Shaping a minibinder for a YdhG-like protein

The target, a YdhG-like domain-containing protein from Ornithinimicrobiaceae: MAQGEAVTAYLDSLPPTARERVELIRARVHATAPGLGEKISYGILTFTLDGRTVCYTAGYARHVAVYPLPDVSGDPDLAERMAPYVSGRGTLKFPHGAALPLDLVGDVAAAHLARLRGAGTA

The starting binder, 67 residues long: NREEDEARIKELFRFMDEEAPGLEASFSPEARRLYDRLEERMVRFLFNDGLDKALLEAFREFLAAIQ

Predicted complex (target, then binder):
């Protein structure tokens, strides 16, 4: 199955609200930088740059999630903005009952991209 | 086998996002410790890919502790 077909099949599997919100996250992540790819890994939507994983998103019955948490050691403002959505050690969780903070999602994706560009030695 | 491991990791993502929040208040100290280890391994897995056997073992150990 081509990767575009796998992504479509994943979206088709989601409850309607989750699908709508995952599609909003998807669009916002792609708006962060040109050249991002997509695939399905472990049953969830995966964004890539040059074959490297940028981050993941998934839709569920009551929320959508973004994984993993980005490194915010040099960005205390981003850390503060993320804090209401942090779930456990690795998840940003956005309940369907609340507004989806797409500017935050974009800044999270940008932080992951910055980390990949700065970690090109591994 | 690879397909089974991928399906179990999919189950793990679903469990952590949908089931665990409703159960966390009920974790014994042992279950809490094992769940914390599981989360740490999940984070490593998300950054490093390819640690699926250790991650899956951590998941199995945690599930046994909450039964």
């Amino acid at each position: 199955m081509a990767q575009g077909e796998a992504v479509t099949a994943y979206l088709d599997s989601l409850p309607p609200t989750a699908r709508e919100r995952v599609e909003l996250i998807r669009a916002r992540v792609h708006a962060t930088a040109p050249g991002l790819g997509e695939k399905i890994s472990y049953g969830i939507l995966t964004f890539t740059l040059d074959g490297r994983t940028v981050c993941y998103t998934a839709g569920y019955a009551r929320h959508v999630a973004v994984y993993p948490l980005p490194d915010v050691s040099g960005d205390p403002d981003l850390a503060e903005r993320m804090a209401p959505y942090v779930s456990g050690r690795g998840t940003l969780k956005f309940p369907h009952g609340a507004a989806l903070p797409l500017d935050l999602v974009g800044d999270v994706a940008a932080a992951h991209l910055a980390r990949l560009r700065g970690a090109g030695t591994a | 086998n690879r397909e089974e491991d991928e399906a179990r990791i999919k189950e793990l993502f679903r469990f952590m996002d949908e089931e665990a929040p409703g159960l966390e208040a009920s974790f014994s100290p042992e279950a809490r410790r094992l769940y914390d280890r599981l989360e740490e391994r999940m984070v490593r897995f998300l950054f490093n890919d390819g640690l699926d056997k250790a991650l899956l073992e951590a998941f199995r150990e945690f599930l046994a502790a909450i039964q």

Two binder helices cover a site made mostly of strands and loops. Helix 1 meets the target's Y42, G43, I44, Y60, H63 and Y67, while helix 2 meets its Y42, Y56, P68, G88, R89 and R115. Every structure and outcome here is computed, so each is a plausible estimate and not a measurement. Replacements are always made in the binder, on the current lead, which is at first the starting design.

1. What does D36M/F47E do in helix 2, where D36 forms a salt bridge with target R89 and F47 rests against target P68 and R115? It is predicted to diminish binding. M36 only grazes R89 and E47 finds no lasting partner, so losing either the charge pair or the ring could be responsible.

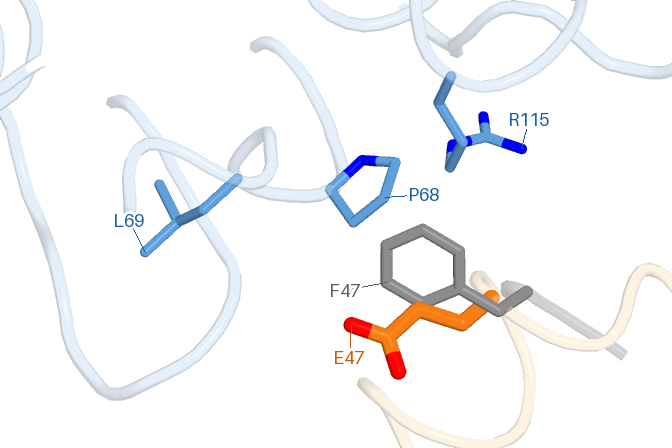
F47E beside target P68, L69 and R115, with the old side chain gray, the new one orange and target residues blue. The close-ups each come from a single predicted structure, whose polar contacts are dashed; some don't hold up in repeat predictions, and the text doesn't count them.

2. D17 in helix 1 hydrogen-bonds to target Y60, H63 and Y67, E39 in helix 2 bonds to both backbone and side chain of target R89, and loop residue D49 brushes target Y42. How does D17S/E39L/D49T fare? It is a poorer predicted binder. S17 keeps the bonds to H63 and Y67, and T49 changes little. L39 still touches R89 but cannot bond to it, a plausible cost.

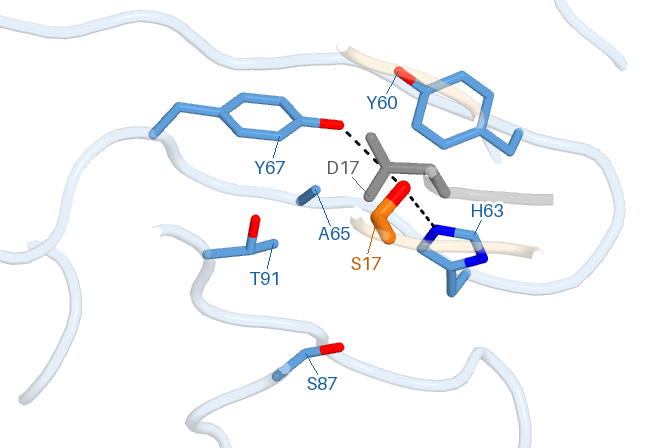
D17S with target Y60, H63 and Y67.

3. What about E39Q/F47H, which alters the glutamate at target R89 and the ring at target P68 and R115? Predicted binding is greatly reduced. No reliable bound arrangement emerges, so contacts cannot show which replacement matters.

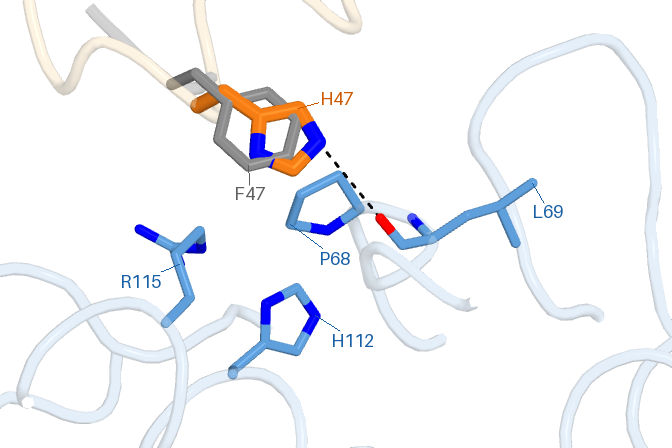
F47H with target P68, L69, H112 and R115.

4. K10 in helix 1 lies against target Y42 and G43, and F47 against target P68 and R115. What follows from K10R/F47G? The design is predicted to bind far more weakly, and its placement is uncertain. Glycine removes the ring altogether, which may contribute.

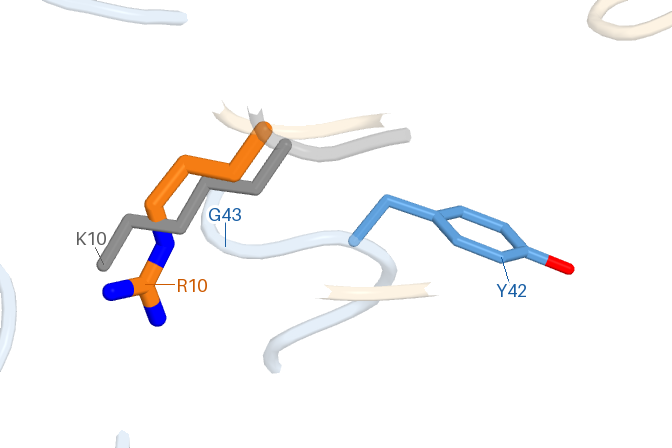
K10R with target Y42 and G43.

5. How do the same positions and contacts respond to K10A/F47Y? The modelled interface improves, and this becomes the current lead. A10 still touches target Y42. Y47 preserves the packing against target P68 and R115 and adds a hydrogen bond to the target's L69 backbone. The new hydroxyl is a likely contributor, though neither replacement is tested alone.

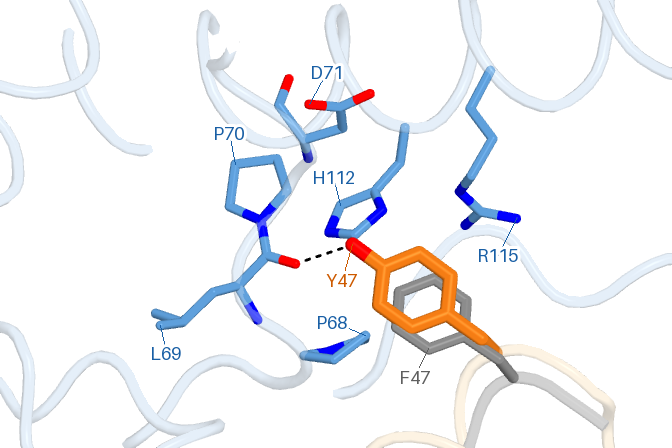
F47Y with target P68, L69, D71 and R115.

6. What does E39D/D49Y do, given that E39 touches target G88 and R89 while D49 skims target Y42, T53 and Y56? The modelled interface deteriorates sharply. D39 bonds to R89 but leaves G88, and Y49 leans on T53. Binder E40 loses its salt bridge to R89, and binder D17 its bond to target Y60, suggesting that the fit shifts more widely.

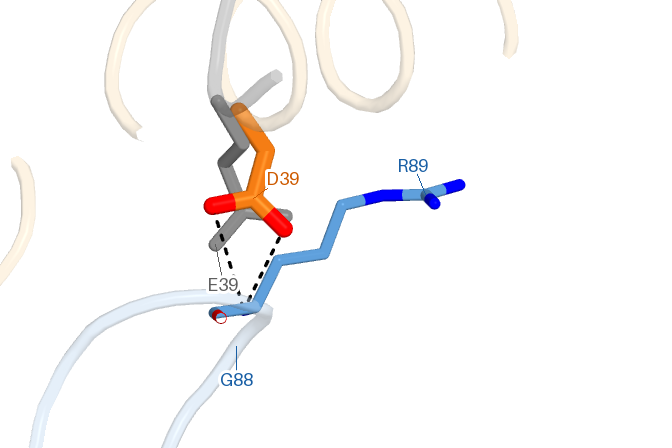
E39D with target G88 and R89.

7. A10 sits against target Y42, and D17 among target Y60, H63 and Y67. What is the effect of A10L/D17L? It gives a much poorer predicted binder that cannot be placed with confidence. A branched, nonpolar leucine may fit badly among the polar groups around binder position 17.

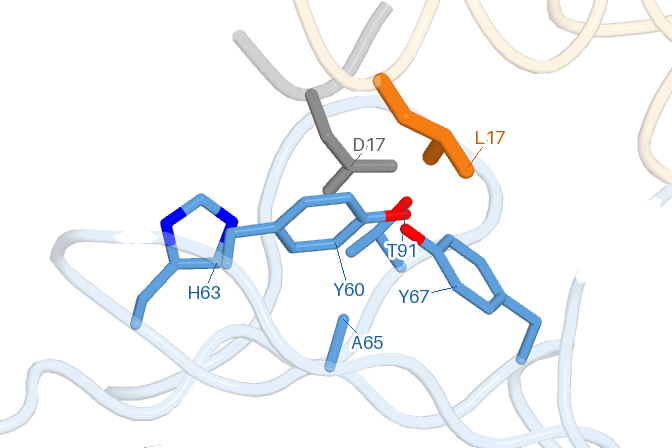
D17L with target Y60, H63 and Y67.

8. F13 in helix 1 touches target Y42, I44 and Y67, while V43 and F45 in helix 2 touch target R89 and Y42, respectively. What comes of F13W/V43H/F45W? It is predicted to diminish binding severely, leaving no dependable model of the complex. Every replacement adds bulk, so crowding is a reasonable guess.

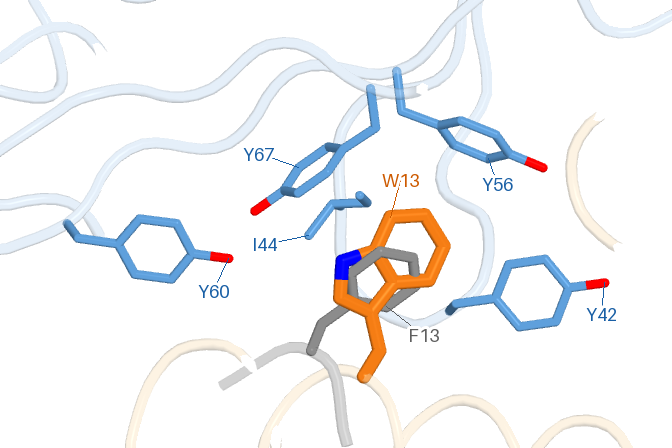
F13W with target Y42, I44, Y56, Y60 and Y67.

9. How does D17L/E18Y fare, when D17 bonds to target Y60, H63 and Y67, and its neighbour E18 touches Y60 and bonds to the target's A61 backbone? Predicted binding is heavily reduced, and the binder's position is unresolved. Leucine is again a suspect, but so is the loss of the glutamate's backbone bond.

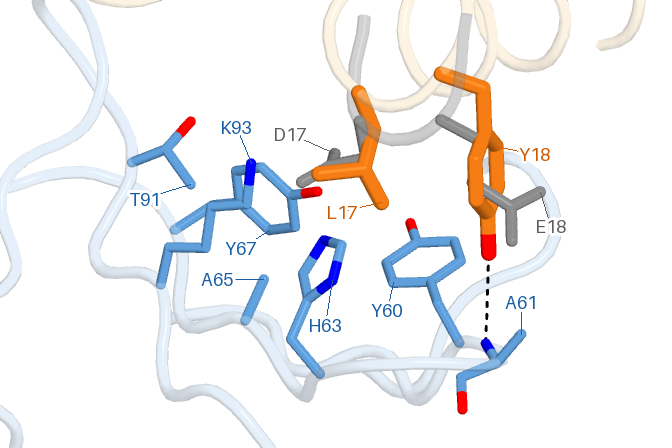
D17L/E18Y with target Y60, A61, H63 and Y67.

10. What happens with A10I/E18Y/Y47Q, which changes the residues facing target Y42, target Y60 and A61, and target P68, L69 and R115, respectively? The design is predicted to bind much more weakly. Its contacts are too uncertain to read, although the result fits a preference for a large aromatic ring at binder position 47.

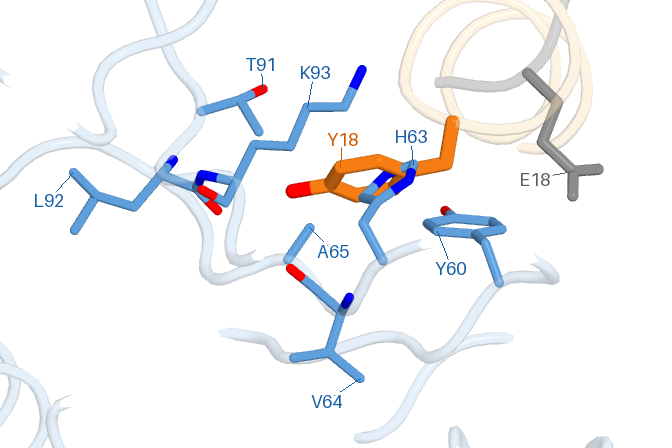
E18Y, laid onto the earlier design's pose, with target Y60, H63 and K93.

11. F13 nestles against target Y42, I44 and Y67, and E40 in helix 2 forms a salt bridge with target R89. What does F13I/E40R bring? It is predicted to boost binding greatly and becomes the current lead. I13 keeps Y42 and I44 but leaves Y67, and R40 lies against R89 despite their shared positive charge. These contacts do not explain the gain. Isoleucine may let the helix settle better, and arginines can stack, but both ideas are conjecture.

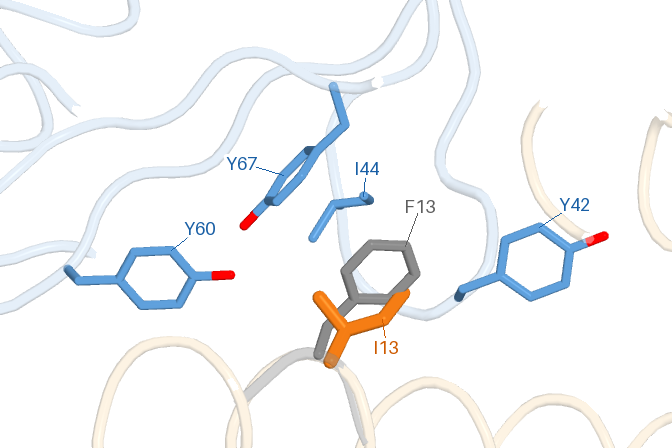
F13I with target Y42, I44, Y60 and Y67.

12. What does D17G/D49P do, with D17 bonded to target Y60, H63 and Y67, and D49 now bonded to target T53? Predicted binding is essentially unchanged, and the current lead stays. G17 and P49 hardly reach the target. Elsewhere some contacts lapse, while binder E18 and V43 gain packing against target A61 and G90, respectively. The aspartates' bonds may be worth little, perhaps because burying a charge costs about as much as they return.

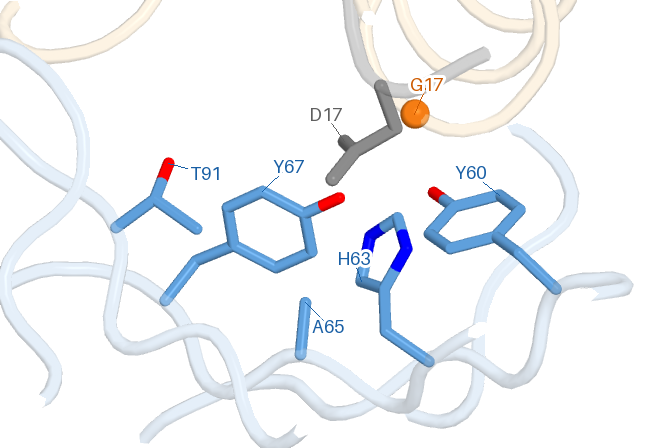
D17G with target Y60, H63 and Y67.

13. With E39 paired to target R89 and D49 to target T53, how does E39P/D49E turn out? It is a far poorer predicted binder, with no trustworthy docking. Proline cannot make the glutamate's bonds and may also distort helix 2.

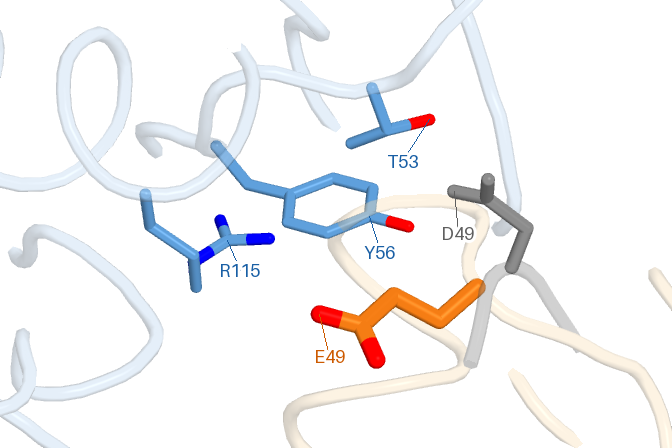
D49E, laid onto the earlier design's pose, with target T53, Y56 and R115.

14. E18 reaches target Y60 and A61, and E39 reaches target G88 and R89. What if E18D/E39D shortens both? The modelled interface deteriorates markedly. D18 loses the A61 backbone bond, and D39 leaves G88 while keeping its bonds to R89. Since charge is preserved, reach may matter, as may aspartate's weaker tendency to form helices.

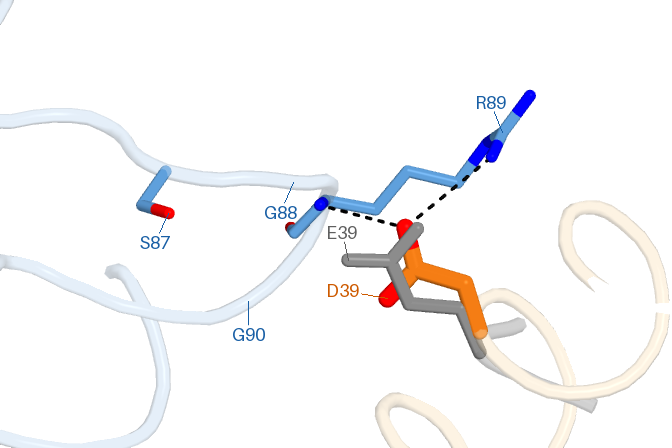
E39D with target S87, G88, R89 and G90.

15. D17 bonds to target Y60, H63 and Y67, L46 in helix 2 touches target Y56 and Y67, and D52 in helix 3 has no regular target partner. What does D17G/L46F/D52A yield? Predicted binding is improved, making this the current lead. F46 keeps both tyrosines and adds target I44 and P68. G17 makes only faint contact, A52 stays off the interface, and binder E39 loses its bonds to target R89. Fuller hydrophobic packing by F46 is the likeliest explanation, though it is not isolated.

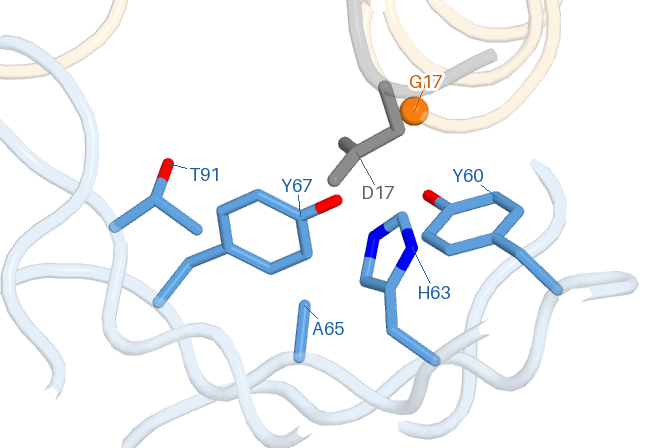
D17G with target Y60, H63, A65, Y67 and T91.

16. I13 touches target Y42 and I44, E18 meets target Y60 and A61, and E39 lies along target G88 and R89. How does I13V/E18D/E39K compare? It is predicted to bind more weakly. V13 loses Y42, D18 keeps the A61 bond but packs only against Y60, and K39 just skims G88. Thinner packing and repulsion between lysine and R89 could both contribute.

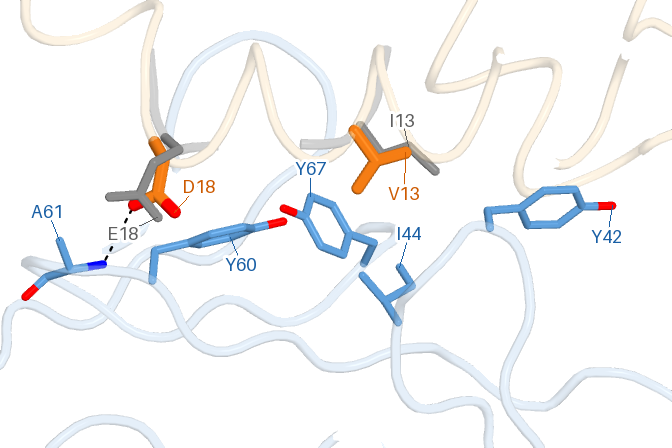
I13V/E18D with target Y42, I44, Y60, A61 and Y67.

17. What does E18L/R40Y do, where E18 meets target Y60 and A61 and R40 lies against target R89? Predicted binding is reduced. L18 retains Y60 but loses A61 and its backbone bond, while Y40 scarcely reaches R89. Either loss might account for the result.

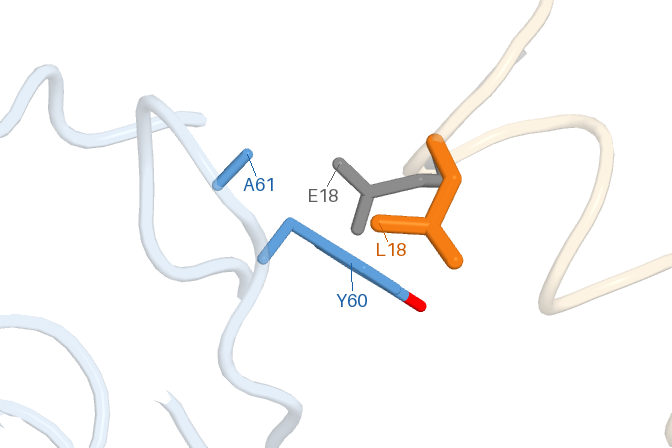
E18L with target Y60 and A61.

Design 15 is the best overall and is predicted to bind far more tightly than the start. It carries K10A/F13I/D17G/E40R/L46F/F47Y/D52A.

Its sequence: NREEDEARIAELIRFMGEEAPGLEASFSPEARRLYDRLERRMVRFFYNDGLAKALLEAFREFLAAIQ

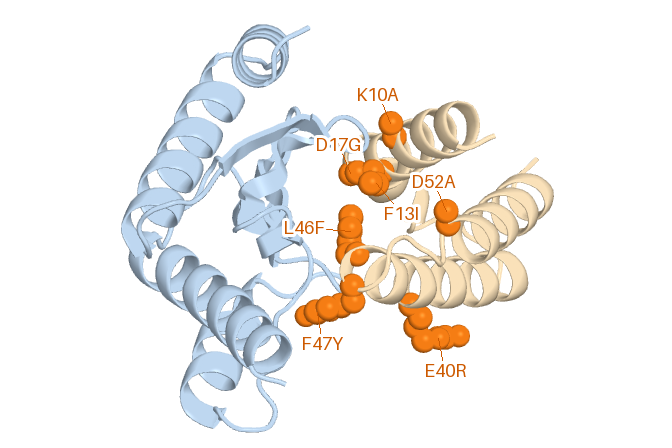
The final complex, with the target pale blue, the binder pale orange and side chains that differ from the start as orange spheres.

What does this target want from a binder? The predictions favor well-sized nonpolar packing, edged by hydrogen bonds to the target's backbone, although each preference is inferred from replacements made in groups. Binder E6, I9, a small A10, a medium-sized I13 and F45 surround target Y42. A phenylalanine at binder position 46 spans target I44, Y56, Y67 and P68, and a tyrosine at 47 combines ring packing with a bond to target L69. Full-length glutamates are favored at binder positions 18 and 39, reaching the target loops at A61 and G88–R89. Binder position 40 accommodates arginine, and 17 can do without a side chain.

The predictions disfavor designs that shorten or replace those glutamates, put leucine at binder position 17, give up the six-membered ring at 47, or add bulk at 13, 43 and 45 together.